The target is a helix-turn-helix protein from Pedobacter africanus, possibly one domain of a longer chain; this fold is best known from proteins that bind DNA. Its sequence is: MRIVLTQIENTYDLELMEQQFYTELGIAIRSHRRSKNLSQDYMAKKLNISQTAYSKIEAGKSGFSAFRLRHIFKLLGIDPRIIIAPILEG

The binder is an antibody Fv, a VH and a VL domain, and its starting sequences are: VH: QVQLVQSGAEVKKPGSSVKVSCKASGGNFNSYTFSWVRQAPGQGLEWMGRIIPYLDYSNYAQKFQGRVTITADKSTSTAYMELSSLRSEDTAVYYCARAEYNLFFFGNYGKGEVWGQGTAVTVSS VL: DIQMTQSPSSLSASVGDRVTITCRASQSVSRFLSWYQQKPGKAPKLLIYAADKLESGVPSRFSGSGSGTDFTLTITSLQPEDFATYYCQQNLITGSTFGQGTKVEIK

In silico complex, binder last:
Amino acid sequence: MRIVLTQIENTYDLELMEQQFYTELGIAIRSHRRSKNLSQDYMAKKLNISQTAYSKIEAGKSGFSAFRLRHIFKLLGIDPRIIIAPILEG
Amino acid sequence: QVQLVQSGAEVKKPGSSVKVSCKASGGNFNSYTFSWVRQAPGQGLEWMGRIIPYLDYSNYAQKFQGRVTITADKSTSTAYMELSSLRSEDTAVYYCARAEYNLFFFGNYGKGEVWGQGTAVTVSS
Amino acid sequence: DIQMTQSPSSLSASVGDRVTITCRASQSVSRFLSWYQQKPGKAPKLLIYAADKLESGVPSRFSGSGSGTDFTLTITSLQPEDFATYYCQQNLITGSTFGQGTKVEIK
Repeated sequence: MRIVLTQIENTYDLELMEQQFYTELGIAIRSHRRSKNLSQDYMAKKLNISQTAYSKIEAGKSGFSAFRLRHIFKLLGIDPRIIIAPILEG
Repeated sequence: QVQLVQSGAEVKKPGSSVKVSCKASGGNFNSYTFSWVRQAPGQGLEWMGRIIPYLDYSNYAQKFQGRVTITADKSTSTAYMELSSLRSEDTAVYYCARAEYNLFFFGNYGKGEVWGQGTAVTVSS
Repeated sequence: DIQMTQSPSSLSASVGDRVTITCRASQSVSRFLSWYQQKPGKAPKLLIYAADKLESGVPSRFSGSGSGTDFTLTITSLQPEDFATYYCQQNLITGSTFGQGTKVEIK
């Protein structure tokens, strides 16, 4: 639906907002992993994906399922409310 | 009241380095981003880079990549900018700015931003 | 780096005038665009963030609009204290850029 995508782009530019979201999420994930002195390879093994696939997550270059996000947050001890709080503030 | 107090003016020789400090009072240091912006005499504003202490993340304008390092010290609530290999065209007033950081809510980037008083850096032989 | 181009570079206006300043990004920055006011010898002051949101304490005669690549700052009734230089800034997680500035002078 090209007309709908054009209207969305003119109002919110959802594609750019999505890129910003995954980039910032990847940065946050990397920060927490490094604080626990864990390697990307360790995370990839625990998530049952390749290290290359994991590296793309941290670089903001790959979207991922809610299930995978849940696993990452559990492995790193991240409070999932960090995603919700900014949305609730508007 | 939130205040950003920067270190004093400096006179430097070409080829040396300068490190400017920016001490923040009030608020939670991890709740903010810190940016560095310079302004040469009679010129516009030039963004140099940013640190997000909560994420331990810094990024820089391409022009300064390799010459600038931006850091933060949580224990003293102070952000730093170090610029190396100084040239005469680096003569400018250097500002720090602090803004609220809201992870995953990009519409508030810049909200509540306050600026330091500026630090004059003169590079001359 | 994303280039930000302001128009005009300078303008002359009288108290009470409606003033419009535009800012164009070389690629989309969505709504991640701020406007600043700077008076000589002073640090910049934030007016507008997120393209159209007024910062606390900024008079309602200031307004922002736009999204994507084209943005506008409007002052609906220019006051004596509004003679200054105005800057736009795009601000993404990957980096930021200021426009070159627009000087608003008394006619």

Residues are numbered sequentially along each chain as shown, not by an antibody scheme. Everything here, from the structures to the gains and losses in binding, is a model's forecast; none of it was seen in an experiment.

The site is built from helical stretches. One runs from Tyr12 to Arg34 of the target and offers greasy side chains (Leu16, Met17, Phe21, Ile27, Ala28) interspersed with polar ones (Gln20, Glu24, Ser31). The other, near the C-terminus, adds Ile82, Ile83, Ala85, Pro86 and Glu89. In the starting model, VH Leu55 and Tyr57 in CDR-H2 covered Ile27, while CDR-H3 supplied the largest share of contacts, with VH Phe104 reaching both stretches. VL residues Ser30, Phe32, Leu92 and Ile93 lined the side around Leu16, Met17, Gln20 and Thr23.

The first candidate carried two edits in CDR-H3, VH Y101W and VH Y109F. Together they were predicted to be neutral, and the starting design remained the running best. Tyr101 had hydrogen-bonded to the target's Glu24, whereas Trp101 only grazed it; Tyr109, already at the margin, lost its slight contact as Phe. The polar contact with Glu24 was probably worth little here.

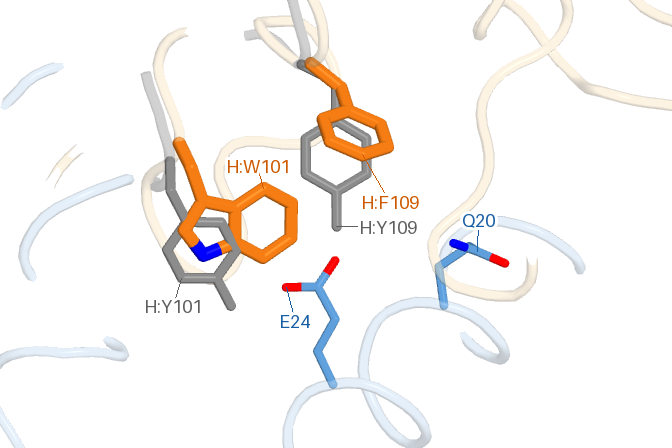
Close-up of VH Y101W and VH Y109F with target residues Gln20 and Glu24; the old side chains are gray, the new ones orange and the target's residues blue. These views use one predicted model apiece and draw its polar contacts as dashes; only those that persist from model to model count as bonds in the text.

Next came a single edit in CDR-H2, VH L55F. It came out ahead in the prediction and became the running best. Leu55 had packed against Ile27 and Ala28 of the target; Phe55 kept both and added Ser31. A likely reason is size: the larger aromatic ring can cover more of this mostly nonpolar patch. One contact elsewhere, between VH Leu103 and Ile82, was lost without cancelling the predicted gain.

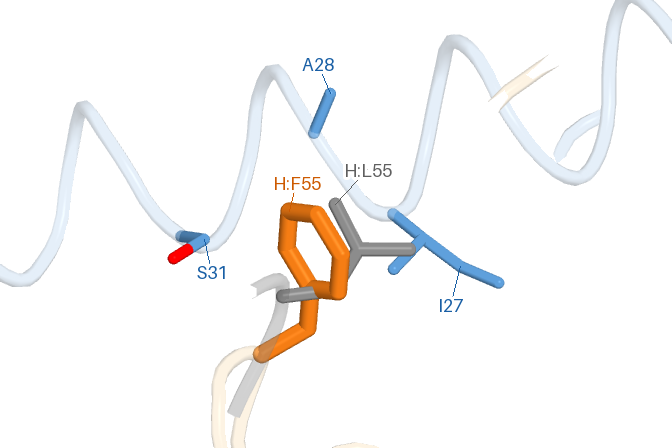
Close-up of VH L55F with target residues Ile27, Ala28 and Ser31.

The following candidate joined VH Y54K in CDR-H2 to VH F104I in CDR-H3. It was expected to bind about as well as the running best, which stayed in place. Residue 54 only brushed Ser31, as Tyr or as Lys. Phe104 had spanned Phe21, Glu24, Leu25, Ile82, Ile83 and Pro86, while Ile104 touched only Gln20 and Glu24, though its backbone hydrogen bond to Glu24 survived. Neighboring VH Phe105 and Phe106 shifted and picked up other contacts, which may have made up for the smaller side chain.

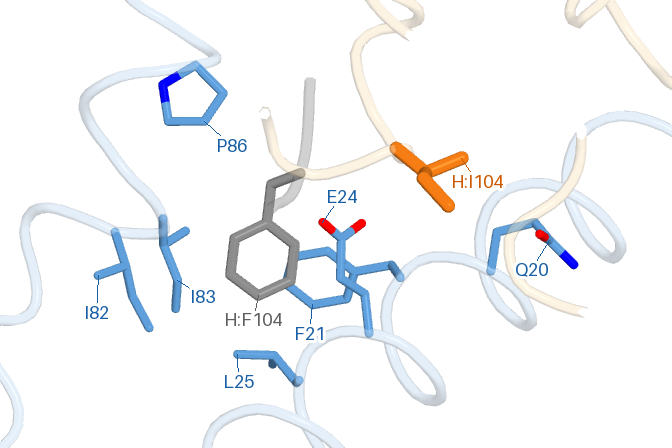
Close-up of VH F104I with target residues Gln20, Phe21, Glu24, Leu25, Ile82, Ile83 and Pro86.

Another pair then tested both chains: VH Y101F in CDR-H3 and VL I93L in CDR-L3. In silico it neither gained nor lost noticeably, so the running best was unchanged. Phe101 still packed on Glu24 but, lacking a hydroxyl, gave up the hydrogen bond. VL Ile93 had touched Gln20, Thr23, Glu24 and Ile27; Leu93 kept only Glu24, and VL Leu92 came away from Gln20. The contacts alone don't explain why so much lost packing cost so little.

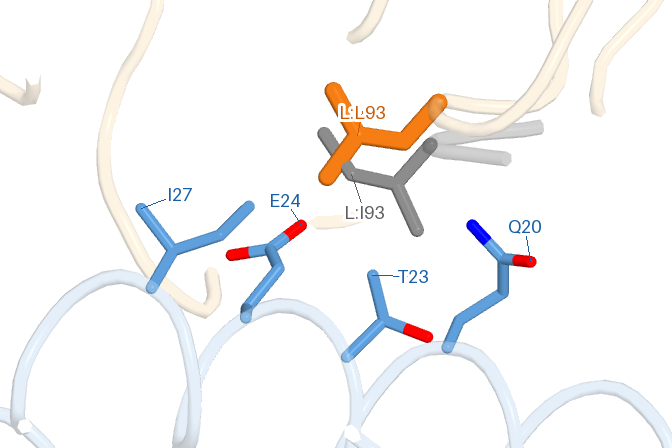
Close-up of VL I93L with target residues Gln20, Thr23, Glu24 and Ile27.

VH Y57M in CDR-H2 and VL F32N in CDR-L1 were tried together. This candidate was expected to be a far weaker binder, and it was set aside. Tyr57 had packed on Ile27 and Phe32 on Gln20, but the model could not place either replacement with confidence. Both edits removed an aromatic ring from the interface, a plausible source of the loss, though the pair cannot show which one mattered more.

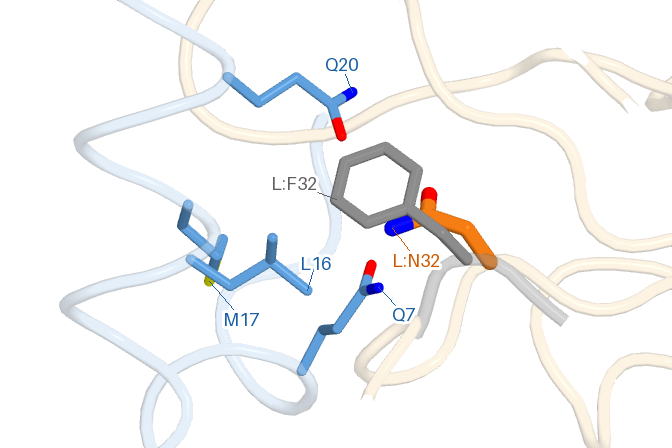
Close-up of VL F32N with target residues Gln7, Leu16, Met17 and Gln20.

The next candidate returned VH position 55 to its original residue, F55L, and added VH G107L in CDR-H3. It underperformed in silico, and the running best held. Leu55 retained Ile27 and Ala28 but no longer packed on Ser31, meeting it through a backbone hydrogen bond instead. Leu107 gained packing on Met17, where Gly107 had made no steady contact. Several VL contacts also disappeared. The smaller side chain at 55 is a reasonable suspect, given what L55F had done alone, but G107L was not tested separately.

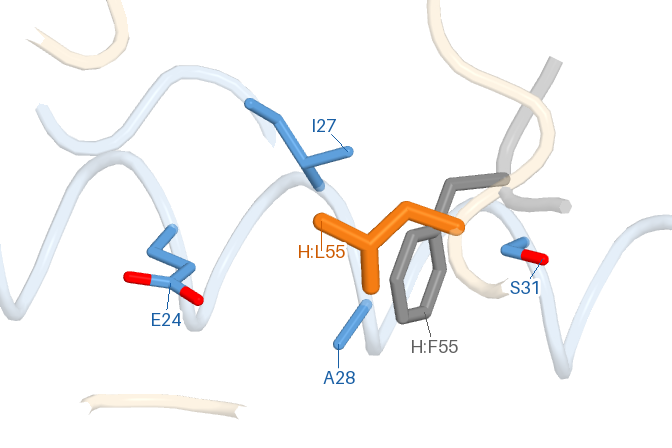
Close-up of VH F55L with target residues Glu24, Ile27, Ala28 and Ser31.

VH Y101R was then made alone. It was predicted to be neutral, and the running best stayed as it was. Tyr101 had both packed on and hydrogen-bonded to Glu24. Arg101 might have been expected to pair with that acidic residue, since their charges are opposite, yet it made no steady contact with the target at all. Position 101 seems to lie where its side chain adds little to predicted binding.

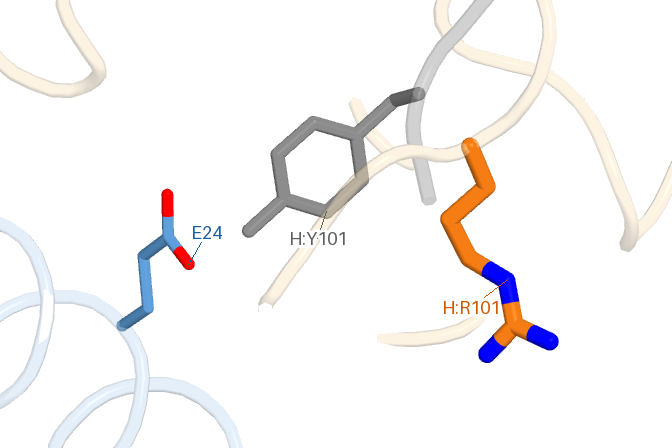
Close-up of VH Y101R with target residue Glu24.

VH F55I put a branched aliphatic residue at the CDR-H2 position. Alone, this edit made a far poorer predicted binder and was not carried forward. Ile55 still packed on Ile27 and Ala28, and its backbone hydrogen-bonded to Ser31, but the aromatic packing on Ser31 was gone. The loss of ring surface probably contributed, although so few altered contacts do not fully account for so large a drop.

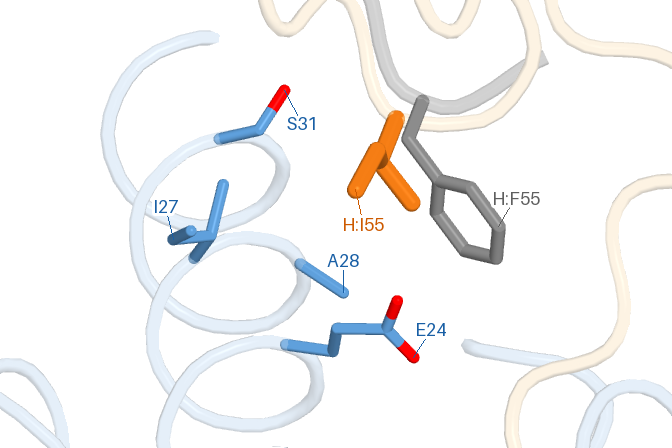
Close-up of VH F55I, with the old binder laid onto the new pose and target residues Glu24, Ile27, Ala28 and Ser31 drawn.

Two charge-altering edits in CDR-H3 followed, VH E100K and VH N102R. The pair outperformed the running best in silico and replaced it. Residue 100 made no steady contact with the target before or after. Asn102 had only skimmed Glu24, while Arg102 formed a salt bridge with Glu89 in the C-terminal helix. That pairing of opposite charges is the likeliest visible reason for the gain, but a contribution from Lys100 cannot be excluded.

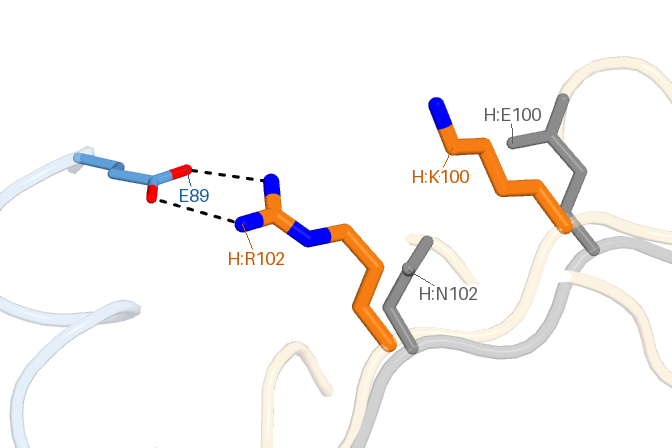
Close-up of VH N102R and VH E100K with target residue Glu89.

VH F105S, in the middle of CDR-H3, was the next single edit. Its predicted binding was essentially level with the running best, which was kept. Phe105 had packed on Ala85, Pro86 and Glu89 of the target; the small, polar Ser105 reached none of them. That contact patch may therefore contribute little to predicted binding, even though it looks substantial in the model.

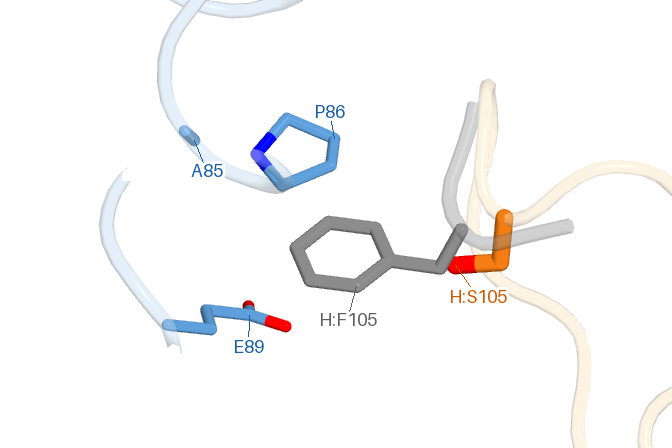
Close-up of VH F105S with target residues Ala85, Pro86 and Glu89.

VH R102Y was paired with VL L92N in CDR-L3. The candidate came out behind in the prediction, leaving the running best in place. Tyr102 packed on Pro86 but lost Arg102's salt bridge with Glu89. VL Asn92 held on to Gln20 and gave up Leu16. Losing a charge that matched Glu89 is a sensible explanation, but with two edits made at once, this result could not settle it.

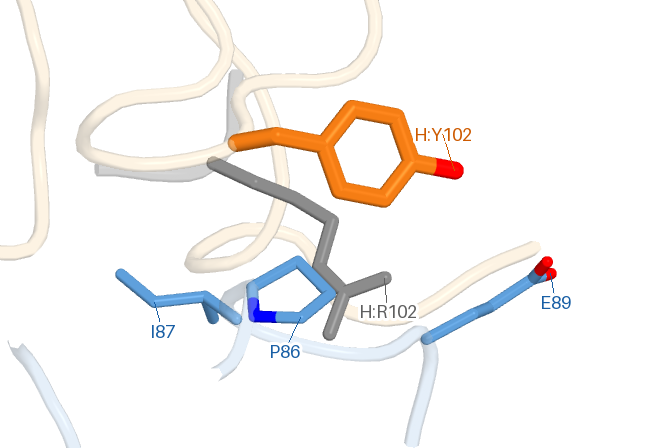
Close-up of VH R102Y with target residues Pro86, Ile87 and Glu89.

VL L92N was next tested by itself. It was predicted to be neutral, so Leu92 stayed in the running best. Leu92 had packed on Leu16 and Gln20, and Asn92 merely grazed Gln20. The smaller, polar side chain covered less of the target at no clear predicted cost. This also suggests that R102Y, or its combination with L92N, lay behind the previous deficit.

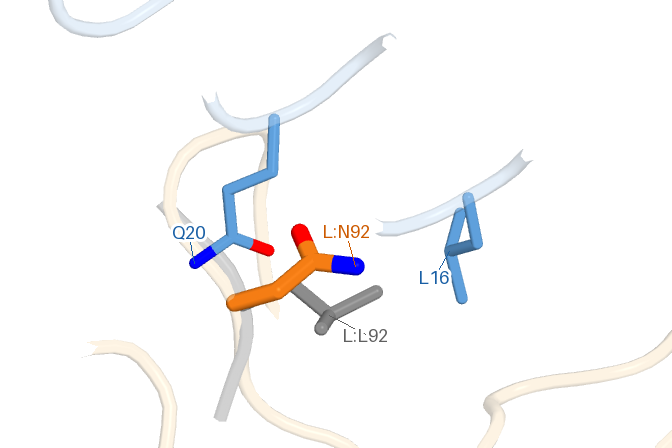
Close-up of VL L92N with target residues Leu16 and Gln20.

VH F104L revisited the CDR-H3 residue that touches both target stretches. On its own it was a poorer predicted binder, and Phe104 was retained. Leu104 still met Phe21, Leu25 and Ile83 and kept its backbone hydrogen bond to Glu24, but its packing on Glu24 and Ile82 was lost. Elsewhere, the salt bridge between VH Asp56 and the target's Arg34 also vanished. Reduced side-chain coverage may explain part of this, though the earlier tie with F104I, in a different background and beside Y54K, makes the case less than clean.

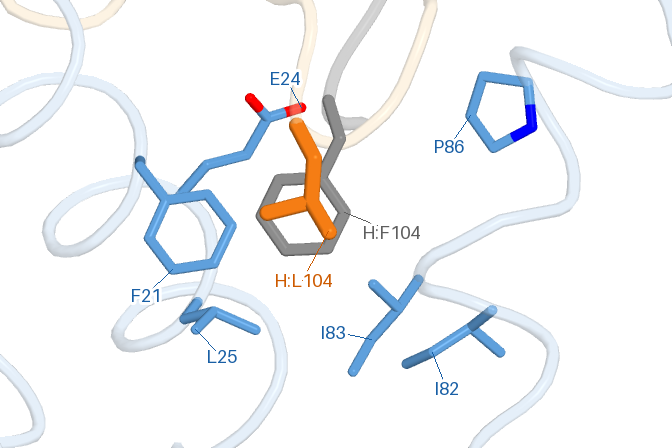
Close-up of VH F104L with target residues Phe21, Glu24, Leu25, Ile82, Ile83 and Pro86.

The next candidate combined VH G107F in CDR-H3 with VL N91Y in CDR-L3. It was expected to be a stronger binder and became the running best. Gly107, with no side chain to offer, had made no steady contact; Phe107 packed on the target's Met17. VL residue 91 made no steady contact as either Asn or Tyr. New hydrophobic packing on Met17 probably helped, but the share owed to N91Y is unknown.

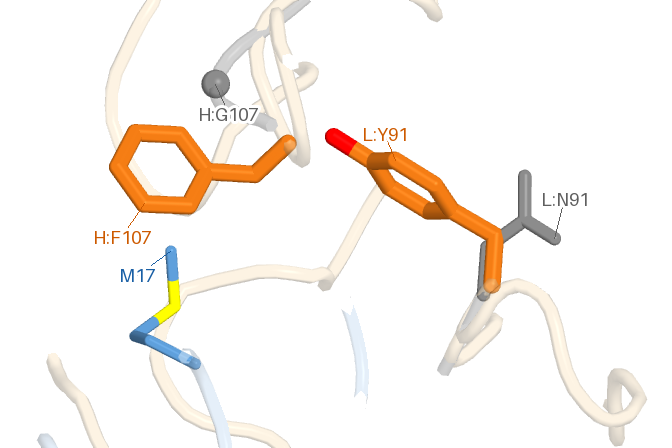
Close-up of VH G107F and VL N91Y with target residue Met17.

VH F55L came back, this time with VH R102N. The two were predicted to be strongly deleterious together, and neither was kept. Leu55 again lost the packing on Ser31 while holding Ile27 and Ala28, and Asn102 made no steady contact where Arg102 had bridged to Glu89. Less aromatic surface and a missing positive charge could each have hurt; the candidate does not divide the blame.

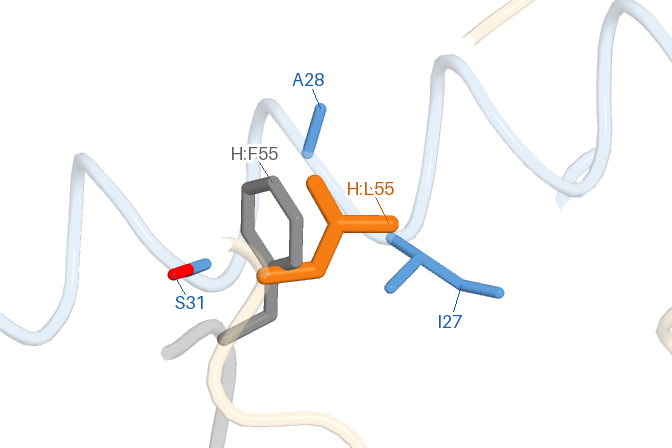
Close-up of VH F55L with target residues Ile27, Ala28 and Ser31.

Two adjacent CDR-H3 edits, VH F106A and VH F107Y, were then made together. They gave a weaker predicted binder, so both Phe residues remained. Phe106 had packed on Met17, Gln20, Phe21 and Glu24, whereas Ala106 barely reached Glu24. Tyr107 kept the packing on Met17. The near-complete loss of side-chain contact at 106 is the more visible change, though F107Y may also have played a part.

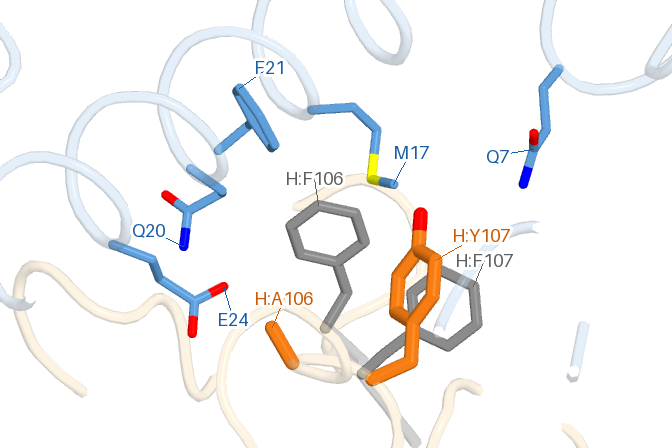
Close-up of VH F106A and VH F107Y with target residues Gln7, Met17, Gln20, Phe21 and Glu24.

VH L103F in CDR-H3 was joined to VL S28R in CDR-L1. This candidate underperformed in silico and was not adopted, despite gaining contacts at both positions. Phe103 added Ile27 and Ala28 to the existing packing on Glu24, and Arg28 formed a salt bridge with Asp13 and a hydrogen bond to the backbone of Tyr12. Meanwhile, VH Tyr101 and Phe106 lost their packing on Glu24. The bulkier side chains may have disturbed neighbors, but the contacts leave the cause open.

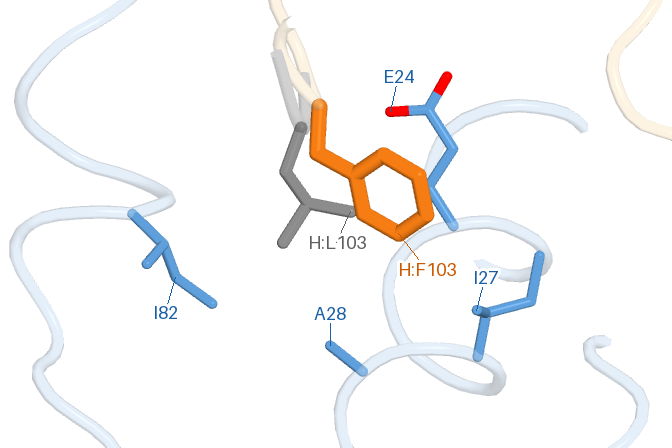
Close-up of VH L103F with target residues Glu24, Ile27, Ala28 and Ile82.

The overall best was therefore the design carrying VH L55F, E100K, N102R and G107F with VL N91Y, predicted to bind far better than the start: VH: QVQLVQSGAEVKKPGSSVKVSCKASGGNFNSYTFSWVRQAPGQGLEWMGRIIPYFDYSNYAQKFQGRVTITADKSTSTAYMELSSLRSEDTAVYYCARAKYRLFFFFNYGKGEVWGQGTAVTVSS VL: DIQMTQSPSSLSASVGDRVTITCRASQSVSRFLSWYQQKPGKAPKLLIYAADKLESGVPSRFSGSGSGTDFTLTITSLQPEDFATYYCQQYLITGSTFGQGTKVEIK

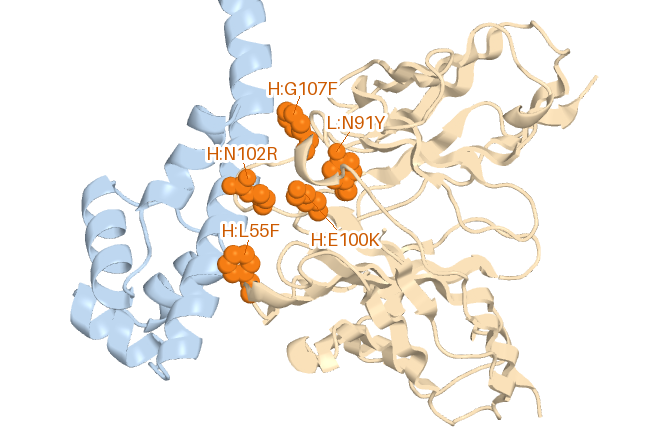
The whole final complex, with the target pale blue, the binder pale orange and the side chains that differ from the start shown as orange spheres.

Taken together, the predictions favor a binder that lays aromatic side chains along the target's first helical stretch and places a positive charge by its C-terminal end. The clearest position is VH 55: Phe beat Leu and Ile in single edits, so a large, flat ring over Ile27, Ala28 and Ser31 is preferred to an aliphatic chain. At VH 102, Arg facing Glu89 is favored; candidates with Tyr or Asn there fell behind, though always alongside another edit, and Arg itself arrived with E100K.

In the rest of CDR-H3, Phe104 is worth keeping for its reach across both stretches, since Leu was predicted to be worse, with the caution that Ile tied in a paired test. Phe at 106 and 107 looks useful around Met17, but every test of those positions was paired. So was the one that removed VH Tyr57 and VL Phe32, which argues for keeping at least one of those rings and, until they are separated, both.

Other positions appear tolerant. VH 101 accepted Trp, Phe and Arg, VH 105 accepted Ser, and VL 92 accepted Asn, all without a clear predicted change, so they are reasonable places to adjust other properties. What the predictions advise against is trimming the ring at VH 55, giving up the charge opposite Glu89, or assuming that more contacts mean better binding: L103F with S28R gained several and still fell behind.